Engineer: The target is a MerR family transcriptional regulator from Actinomycetes: MSPSDVDPTQGVYGISVAADLVGMDPQSLRLYERRGLLEPARSDGGTRRYSSDDLARLERIGHLLAAGLNLAGIAKVLQLETENARLRAELELAQAPDAAPTPRPTRRRRTD

The starting binder is a nanobody: EVQLVESGGGLVQAGGSLRLFCAASGFAVSKKVMSWLRQAPGKRREWVALIMLFGSTFYADSVKDRFTISRDNAKNTVSLQMNSLKPEDTAIYFCARENIGVNVRDEDSVEYWGQGTQVTVSS

A model of the two together, with the target as the first chain:
Amino acid sequence: MSPSDVDPTQGVYGISVAADLVGMDPQSLRLYERRGLLEPARSDGGTRRYSSDDLARLERIGHLLAAGLNLAGIAKVLQLETENARLRAELELAQAPDAAPTPRPTRRRRTD
Amino acid sequence: EVQLVESGGGLVQAGGSLRLFCAASGFAVSKKVMSWLRQAPGKRREWVALIMLFGSTFYADSVKDRFTISRDNAKNTVSLQMNSLKPEDTAIYFCARENIGVNVRDEDSVEYWGQGTQVTVSS
Repeated sequence: MSPSDVDPTQGVYGISVAADLVGMDPQSLRLYERRGLLEPARSDGGTRRYSSDDLARLERIGHLLAAGLNLAGIAKVLQLETENARLRAELELAQAPDAAPTPRPTRRRRTD
Repeated sequence: EVQLVESGGGLVQAGGSLRLFCAASGFAVSKKVMSWLRQAPGKRREWVALIMLFGSTFYADSVKDRFTISRDNAKNTVSLQMNSLKPEDTAIYFCARENIGVNVRDEDSVEYWGQGTQVTVSS
């Protein structure tokens, strides 16, 4: 791993720096964590460490607040965005152009 | 010490344009959520527009597509370009610094206010 590469999931920011970078109070970041909107890593000493991905999520929370949603609505939007991304990834795998047709030795069961 | 000073208000005919400016001191506008609110005679203050730290902008439905919020980080200013003005846009306009919590787009989220600048749109 190159010394200049930063893993976007690695927690590098303390709470005061993270809050300042996104224009929030540290109390708000703790509230969002308590409400399940993000889950920052902890250092060996138990101190919260925010990653670049966490900052992007905090920015998204701020955008949704600015759009007029409350925290409950934001939780639902974030949940739906996660599921949408998962479904899109599954769709891309099912449509892979190098996938060869396979024989069907057994009948596929329909469920719903 | 945080200060916000608005300017650029005045009298303008309906359909005209006006540009408001907000000079900030004591902090960098690039590091805070900045907004414009307005108060029409006999009405409550209402949110008009805001700009996020990373440049995303949001507008009240009544001004969307007519008003544009922007900032100049080098001059430490926030501005509001107001086009296609209507008599109902008549108000005192306030620049504000907001702190994000459980809401934004509300005077209760405002940390610091400017003194306001009057905009009057004649019919």

Where do they meet?

Analyst: Mainly at target residues 20–32 and 59–68, helices and loops with both acidic and nonpolar side chains. The binder's CDR2 and CDR3 loops make the main contacts. Numbering is sequential along each chain, not an antibody scheme. All structures and binding effects here are computed, not measured.

Engineer: In the binder, what about glutamine in place of both Lys32 and Asn99?

Analyst: That mutant scores below the start. Asn99, in CDR3, hydrogen-bonds to target Asp25, while Lys32, in CDR1, has no stable partner on the target. The mutant cannot be placed reliably, so its contacts are unknown.

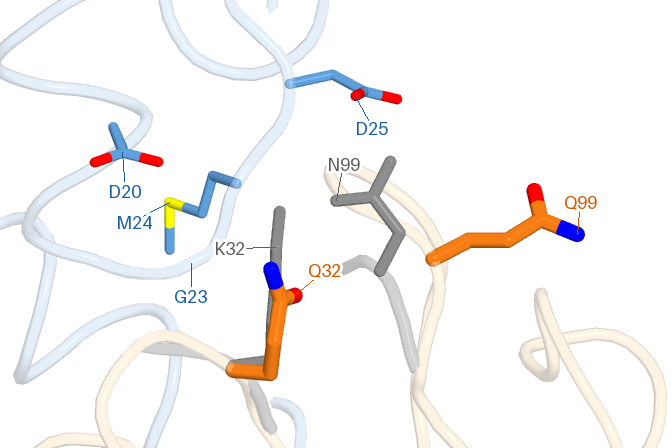
Glutamines in place of Lys32 and Asn99, overlaid on the earlier pose near target Asp20 and Asp25, with old side chains gray, new ones orange and target residues blue. Here and below, any dashes link polar atoms that lie close in one sampled model; the discussion ignores those that don't recur across predictions.

Engineer: Threonine in place of Lys31, with valine in place of Gly101?

Analyst: The pair is predicted to impair binding. Lys31 in CDR1 only grazes target Gly23, whereas the backbone of Gly101 in CDR3 hydrogen-bonds to target Tyr32. Valine might crowd that spot, but the mutant's position is uncertain.

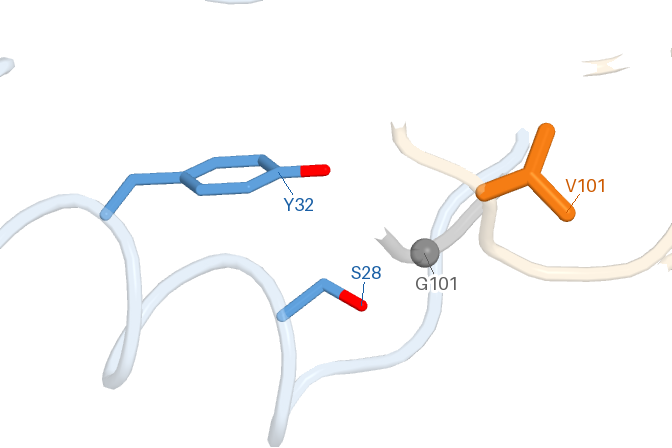
Valine in place of Gly101, overlaid on the earlier pose beside target Ser28 and Tyr32.

Engineer: Serine in place of Leu53, and lysine in place of Asn99?

Analyst: This also scores below the start, without a dependable pose. In CDR2, small, polar serine may forfeit Leu53's packing against target Val22 and Gly23, though either mutation could be responsible.

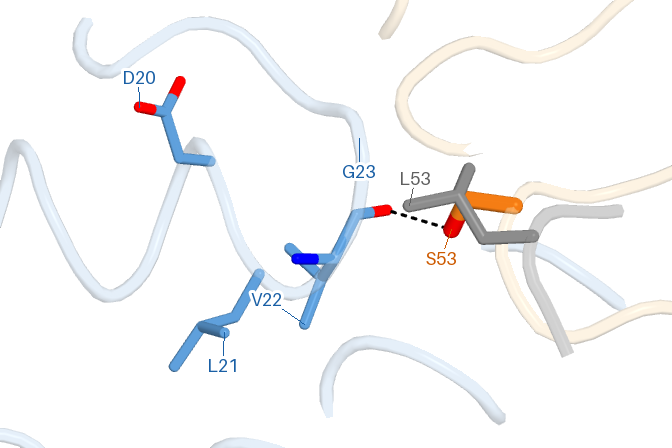
Serine in place of Leu53, near target Val22 and Gly23.

Engineer: Arginine in place of Asn99?

Analyst: It scores above the start and becomes the running best. Where asparagine bonds to target Asp25, arginine forms a salt bridge with target Asp20, hydrogen-bonds to target Met24's backbone and lies against Met24 and Asp25. Its reach and charge probably suit this acidic patch.

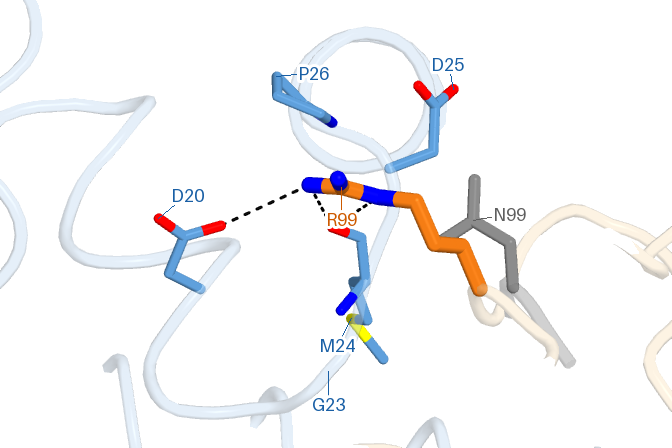
Arginine in place of Asn99, with target Asp20, Met24 and Asp25.

Engineer: Isoleucine in place of Phe58, plus tryptophan in place of Val102?

Analyst: That scores far below the running best and has no reliable placement. Phe58 in CDR2 covers target His63, Ala66 and Ala67, which isoleucine may do poorly. Tryptophan's bulk could also interfere in CDR3, where Val102 meets target Leu71.

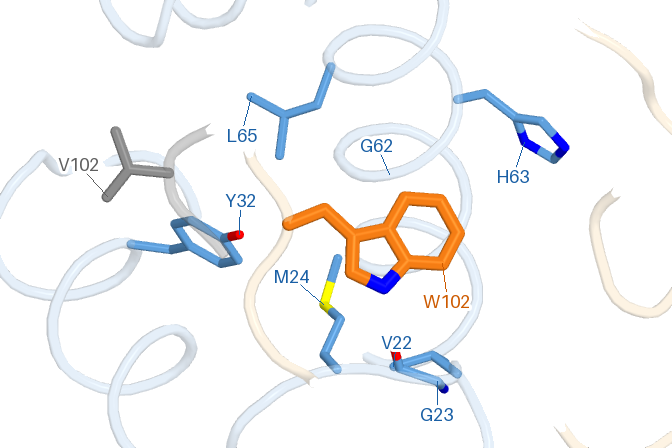
Tryptophan in place of Val102, overlaid on the earlier pose near target Tyr32 and Leu65.

Engineer: Leucine in place of Met52, and threonine in place of Glu98?

Analyst: Together they are predicted to improve binding greatly, and both carry forward. Position 52, in CDR2, shifts from target Gly62 and His63 to His63 and Ala66. Binder Leu50 and Arg105 gain contacts with that alanine, although binder Arg99 loses its salt bridge with target Asp20. Leucine may fit more snugly, but position 98 in CDR3 could contribute indirectly, despite having no lasting contact with the target in either form.

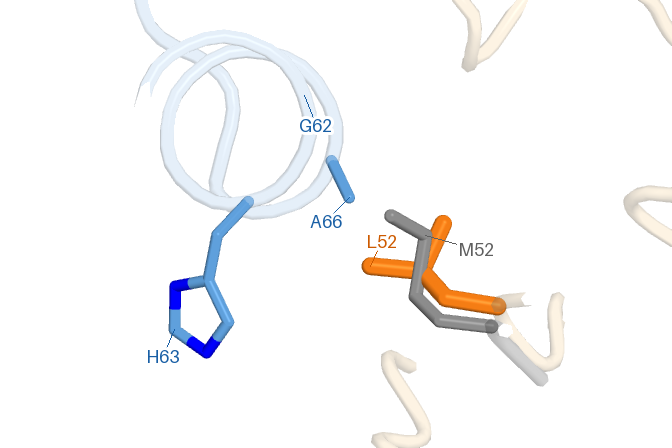
Leucine in place of Met52, beside target Gly62, His63 and Ala66.

Engineer: Glycine in place of Val104, with isoleucine in place of Arg105?

Analyst: This CDR3 mutant scores far below the new running best. Val104 rests on target Leu65 and Ala66, and Arg105 hydrogen-bonds to the backbone of target Ala66 and Ala67. No clear pose emerges, but glycine has no side chain to pack, and isoleucine's cannot donate hydrogen bonds.

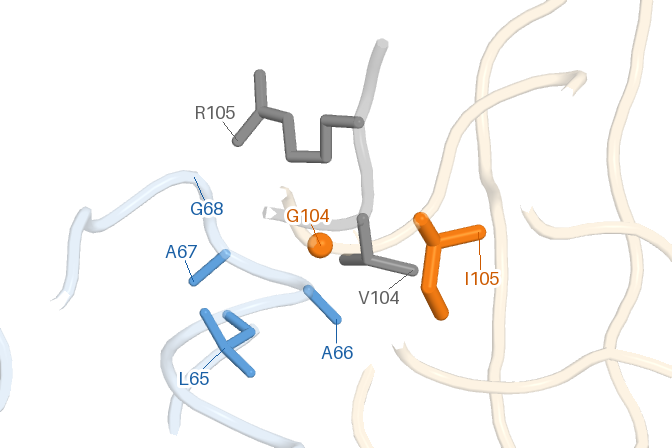
Glycine in place of Val104 and isoleucine in place of Arg105, near target Leu65 through Gly68.

Engineer: Leucine in place of Phe58, and tyrosine in place of Val104?

Analyst: They are predicted to impair binding severely. Both original residues touch target Ala66, so packing there may suffer, though the new arrangement is unresolved.

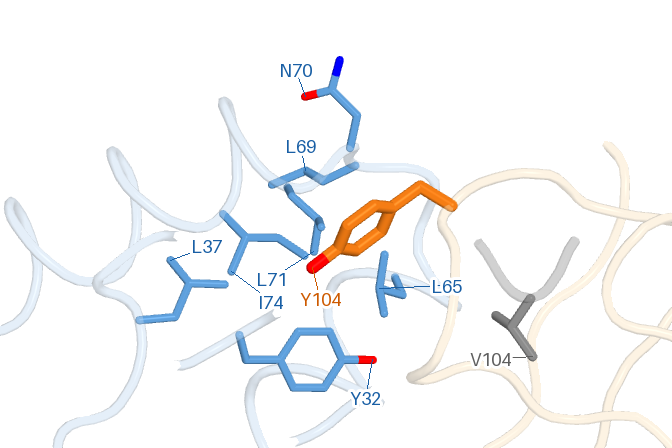
Tyrosine in place of Val104, overlaid on the earlier pose near target Leu65 and Leu71.

Engineer: What about valine in place of Gly101 alone?

Analyst: It scores below the running best. The backbone hydrogen bond to target Tyr32 disappears, valine only brushes the target, and binder Ile100, Val104 and Arg105 all give up contacts. Glycine's compactness probably helps the loop settle.

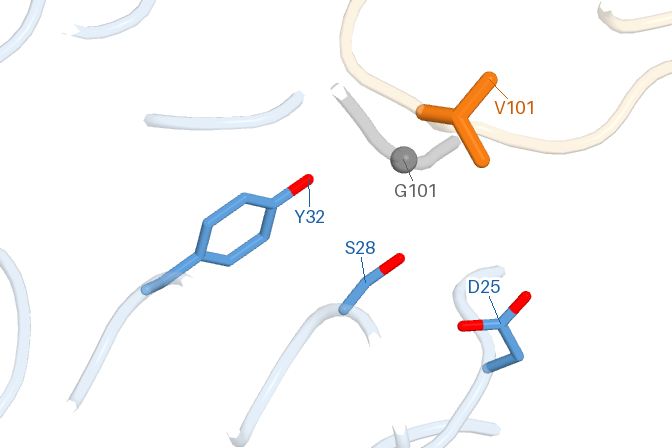
Valine in place of Gly101, with target Asp25, Ser28 and Tyr32.

Engineer: Tyrosine in place of Val102?

Analyst: It scores about level with the running best and is not kept. Tyrosine packs against target Leu31 and Leu71, which valine only skims, and hydrogen-bonds to target Arg35. Perhaps offsetting this, binder Ile100 loses a backbone bond to target Gly23, and binder Glu111 approaches the like-charged target Asp25.

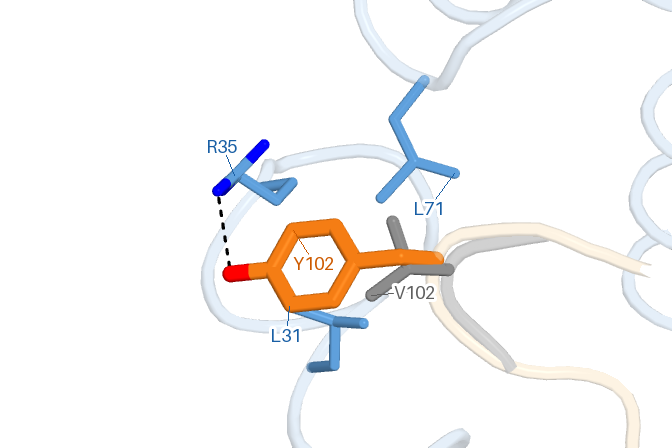
Tyrosine in place of Val102, among target Leu31, Arg35 and Leu71.

Engineer: Aspartate in place of Asn103, and alanine in place of Arg105?

Analyst: The result scores far below the running best, with no trustworthy pose. Asn103 hardly reaches target Leu65, so losing arginine's hydrogen bonds seems the likelier cause.

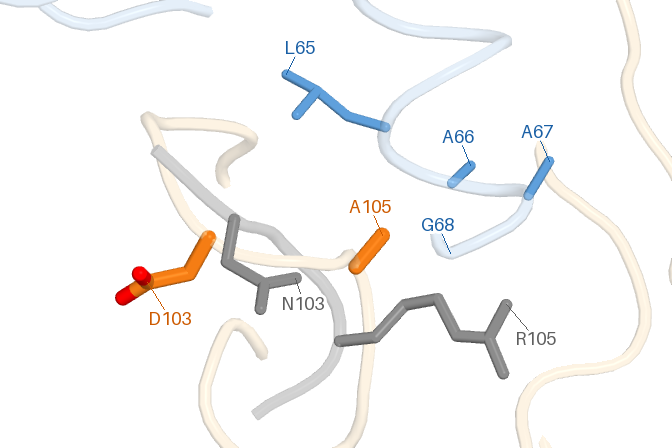
Aspartate in place of Asn103 and alanine in place of Arg105, near target Leu65 through Gly68.

Engineer: And lysine in place of Asn103, with serine in place of Arg105?

Analyst: Again, this is predicted to impair binding sharply, and placement is uncertain. Serine can hydrogen-bond, but is probably too short to reach the target backbone as arginine does.

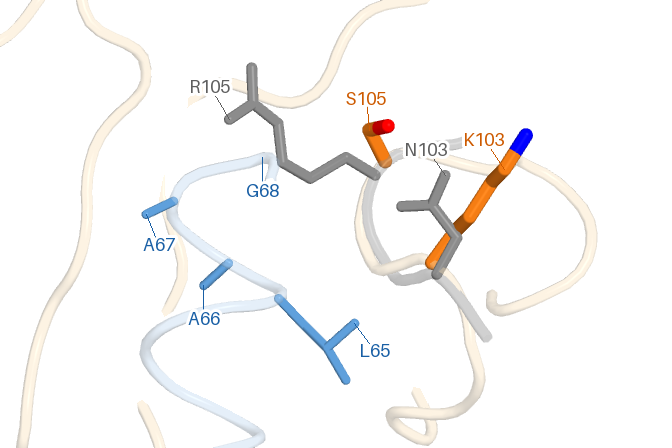
Lysine in place of Asn103 and serine in place of Arg105, near target Leu65 through Gly68.

Engineer: Tryptophan in place of Phe54, plus leucine in place of Arg105?

Analyst: That scores far below the running best. Tryptophan, in CDR2, keeps the contact with target Glu59 and adds Val22, but leucine merely grazes target Ala66 and Gly68. Arginine's missing hydrogen bonds plausibly outweigh the added packing.

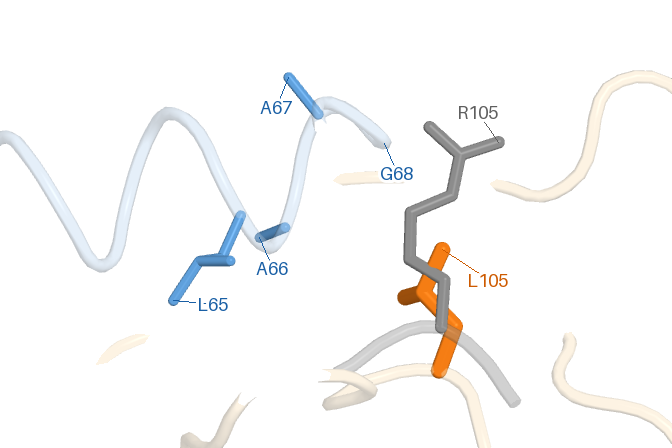
Leucine in place of Arg105, beside target Ala66, Ala67 and Gly68.

Engineer: Threonine in place of Phe58, with leucine in place of Val104?

Analyst: These mutations are predicted to impair binding heavily. The pose is unclear, but threonine probably cannot match the ring's coverage of target His63, Ala66 and Ala67. Leucine may also fit less well than valine against target Leu65 and Ala66.

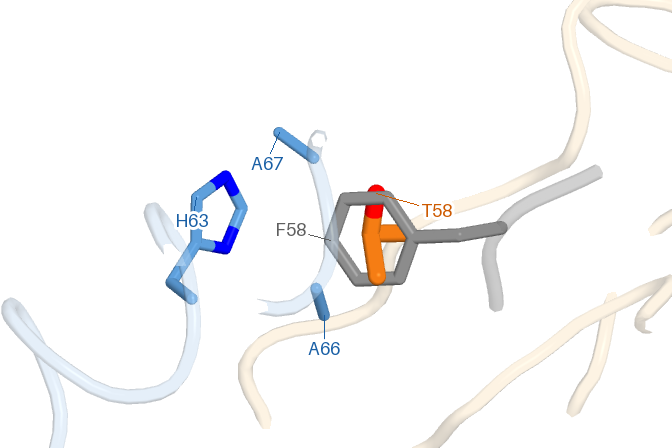
Threonine in place of Phe58, beside target His63, Ala66 and Ala67.

Engineer: Isoleucine in place of both Leu53 and Phe54?

Analyst: This mutant scores above the running best and replaces it. Position 53 keeps target Val22 but gives up Gly23, and position 54 loosens against target Glu59. Meanwhile, binder Lys32 gains a salt bridge with target Asp20, and binder Ile100 a backbone bond with target Asp25, suggesting an indirect benefit that cannot be assigned to either mutation alone.

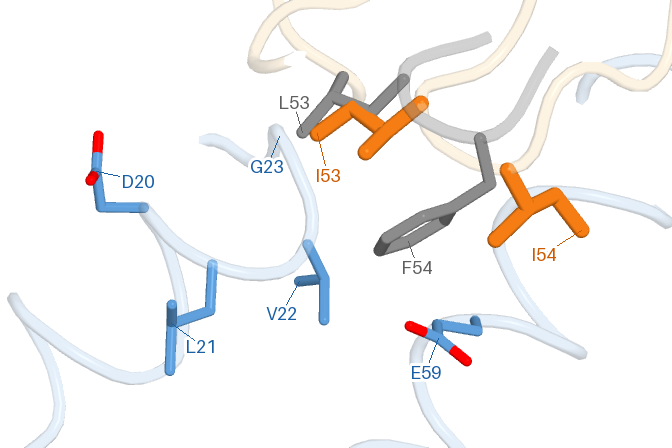
Isoleucines in place of Leu53 and Phe54, near target Val22, Gly23 and Glu59.

Engineer: Leucine in place of Ile100?

Analyst: It scores below the running best, so isoleucine stays. Both residues make backbone bonds to target Gly23 and Asp25 and pack against target Met24 and Gly62. Binder Arg105 loses its packing against target Ala66, but otherwise the contacts explain little.

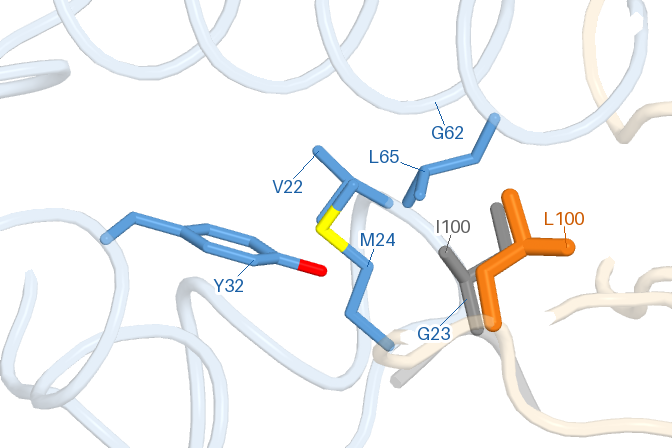
Leucine in place of Ile100, near target Gly23, Met24 and Gly62.

Engineer: Glutamate in place of Val102, and tyrosine in place of Val104?

Analyst: They are predicted to impair binding. Glutamate gains packing against target Leu71; tyrosine retains valine's contacts and hydrogen-bonds to target Ala66's backbone. However, binder Ile100 and Gly101 lose their bonds to target Asp25 and Tyr32, which may cost more.

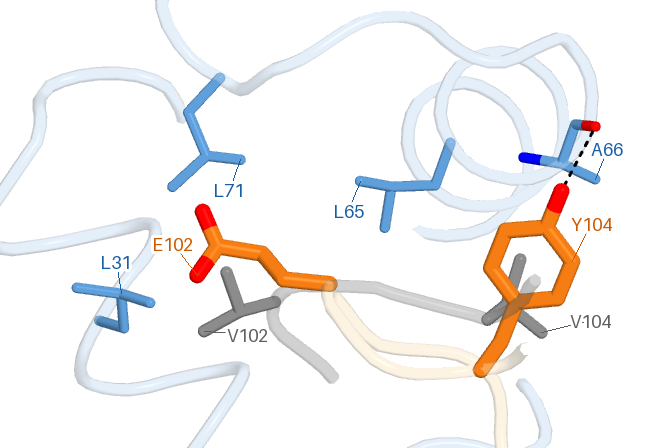
Glutamate in place of Val102 and tyrosine in place of Val104, near target Leu65, Ala66 and Leu71.

Engineer: Alanine in place of Leu52?

Analyst: It scores far below the running best and cannot be placed confidently. Alanine probably leaves a gap where leucine meets target His63 and Ala66.

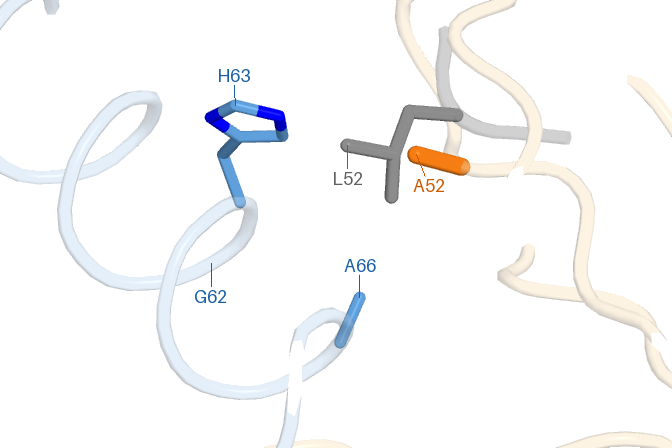
Alanine in place of Leu52, beside target Gly62, His63 and Ala66.

Engineer: Which design ranks highest overall?

Analyst: The one with Leu52, Ile53, Ile54, Thr98 and Arg99, scoring far above the start: EVQLVESGGGLVQAGGSLRLFCAASGFAVSKKVMSWLRQAPGKRREWVALILIIGSTFYADSVKDRFTISRDNAKNTVSLQMNSLKPEDTAIYFCARTRIGVNVRDEDSVEYWGQGTQVTVSS

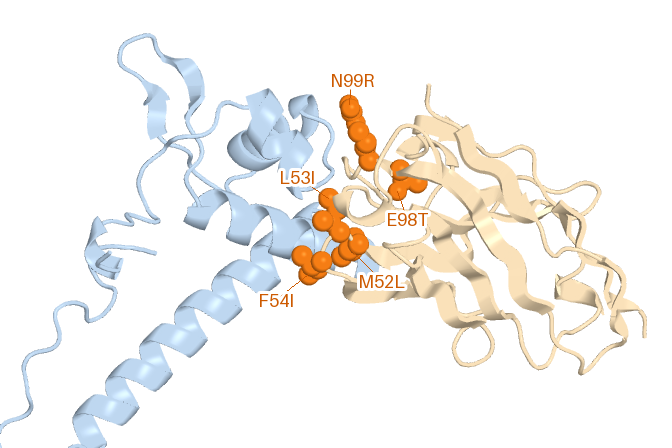
The final complex, target pale blue and binder pale orange, with side chains that differ from the start as orange spheres.

Engineer: What does this target want from a binder?

Analyst: The predictions favor nonpolar packing around target His63 and Ala66, supplied by binder Leu50, Leu52, Phe58 and Val104, and positive charges, binder Lys32 and Arg99, facing target Asp20 and Asp25. They also favor Ile100 and Gly101 holding CDR3 through backbone hydrogen bonds, and long Arg105 reaching the target backbone. They disfavor shrinking binder Leu52 to alanine, valine at 101 and leucine at 100. Replacing Phe58, Val104 or Arg105 also looks costly, though that evidence comes only from paired mutations.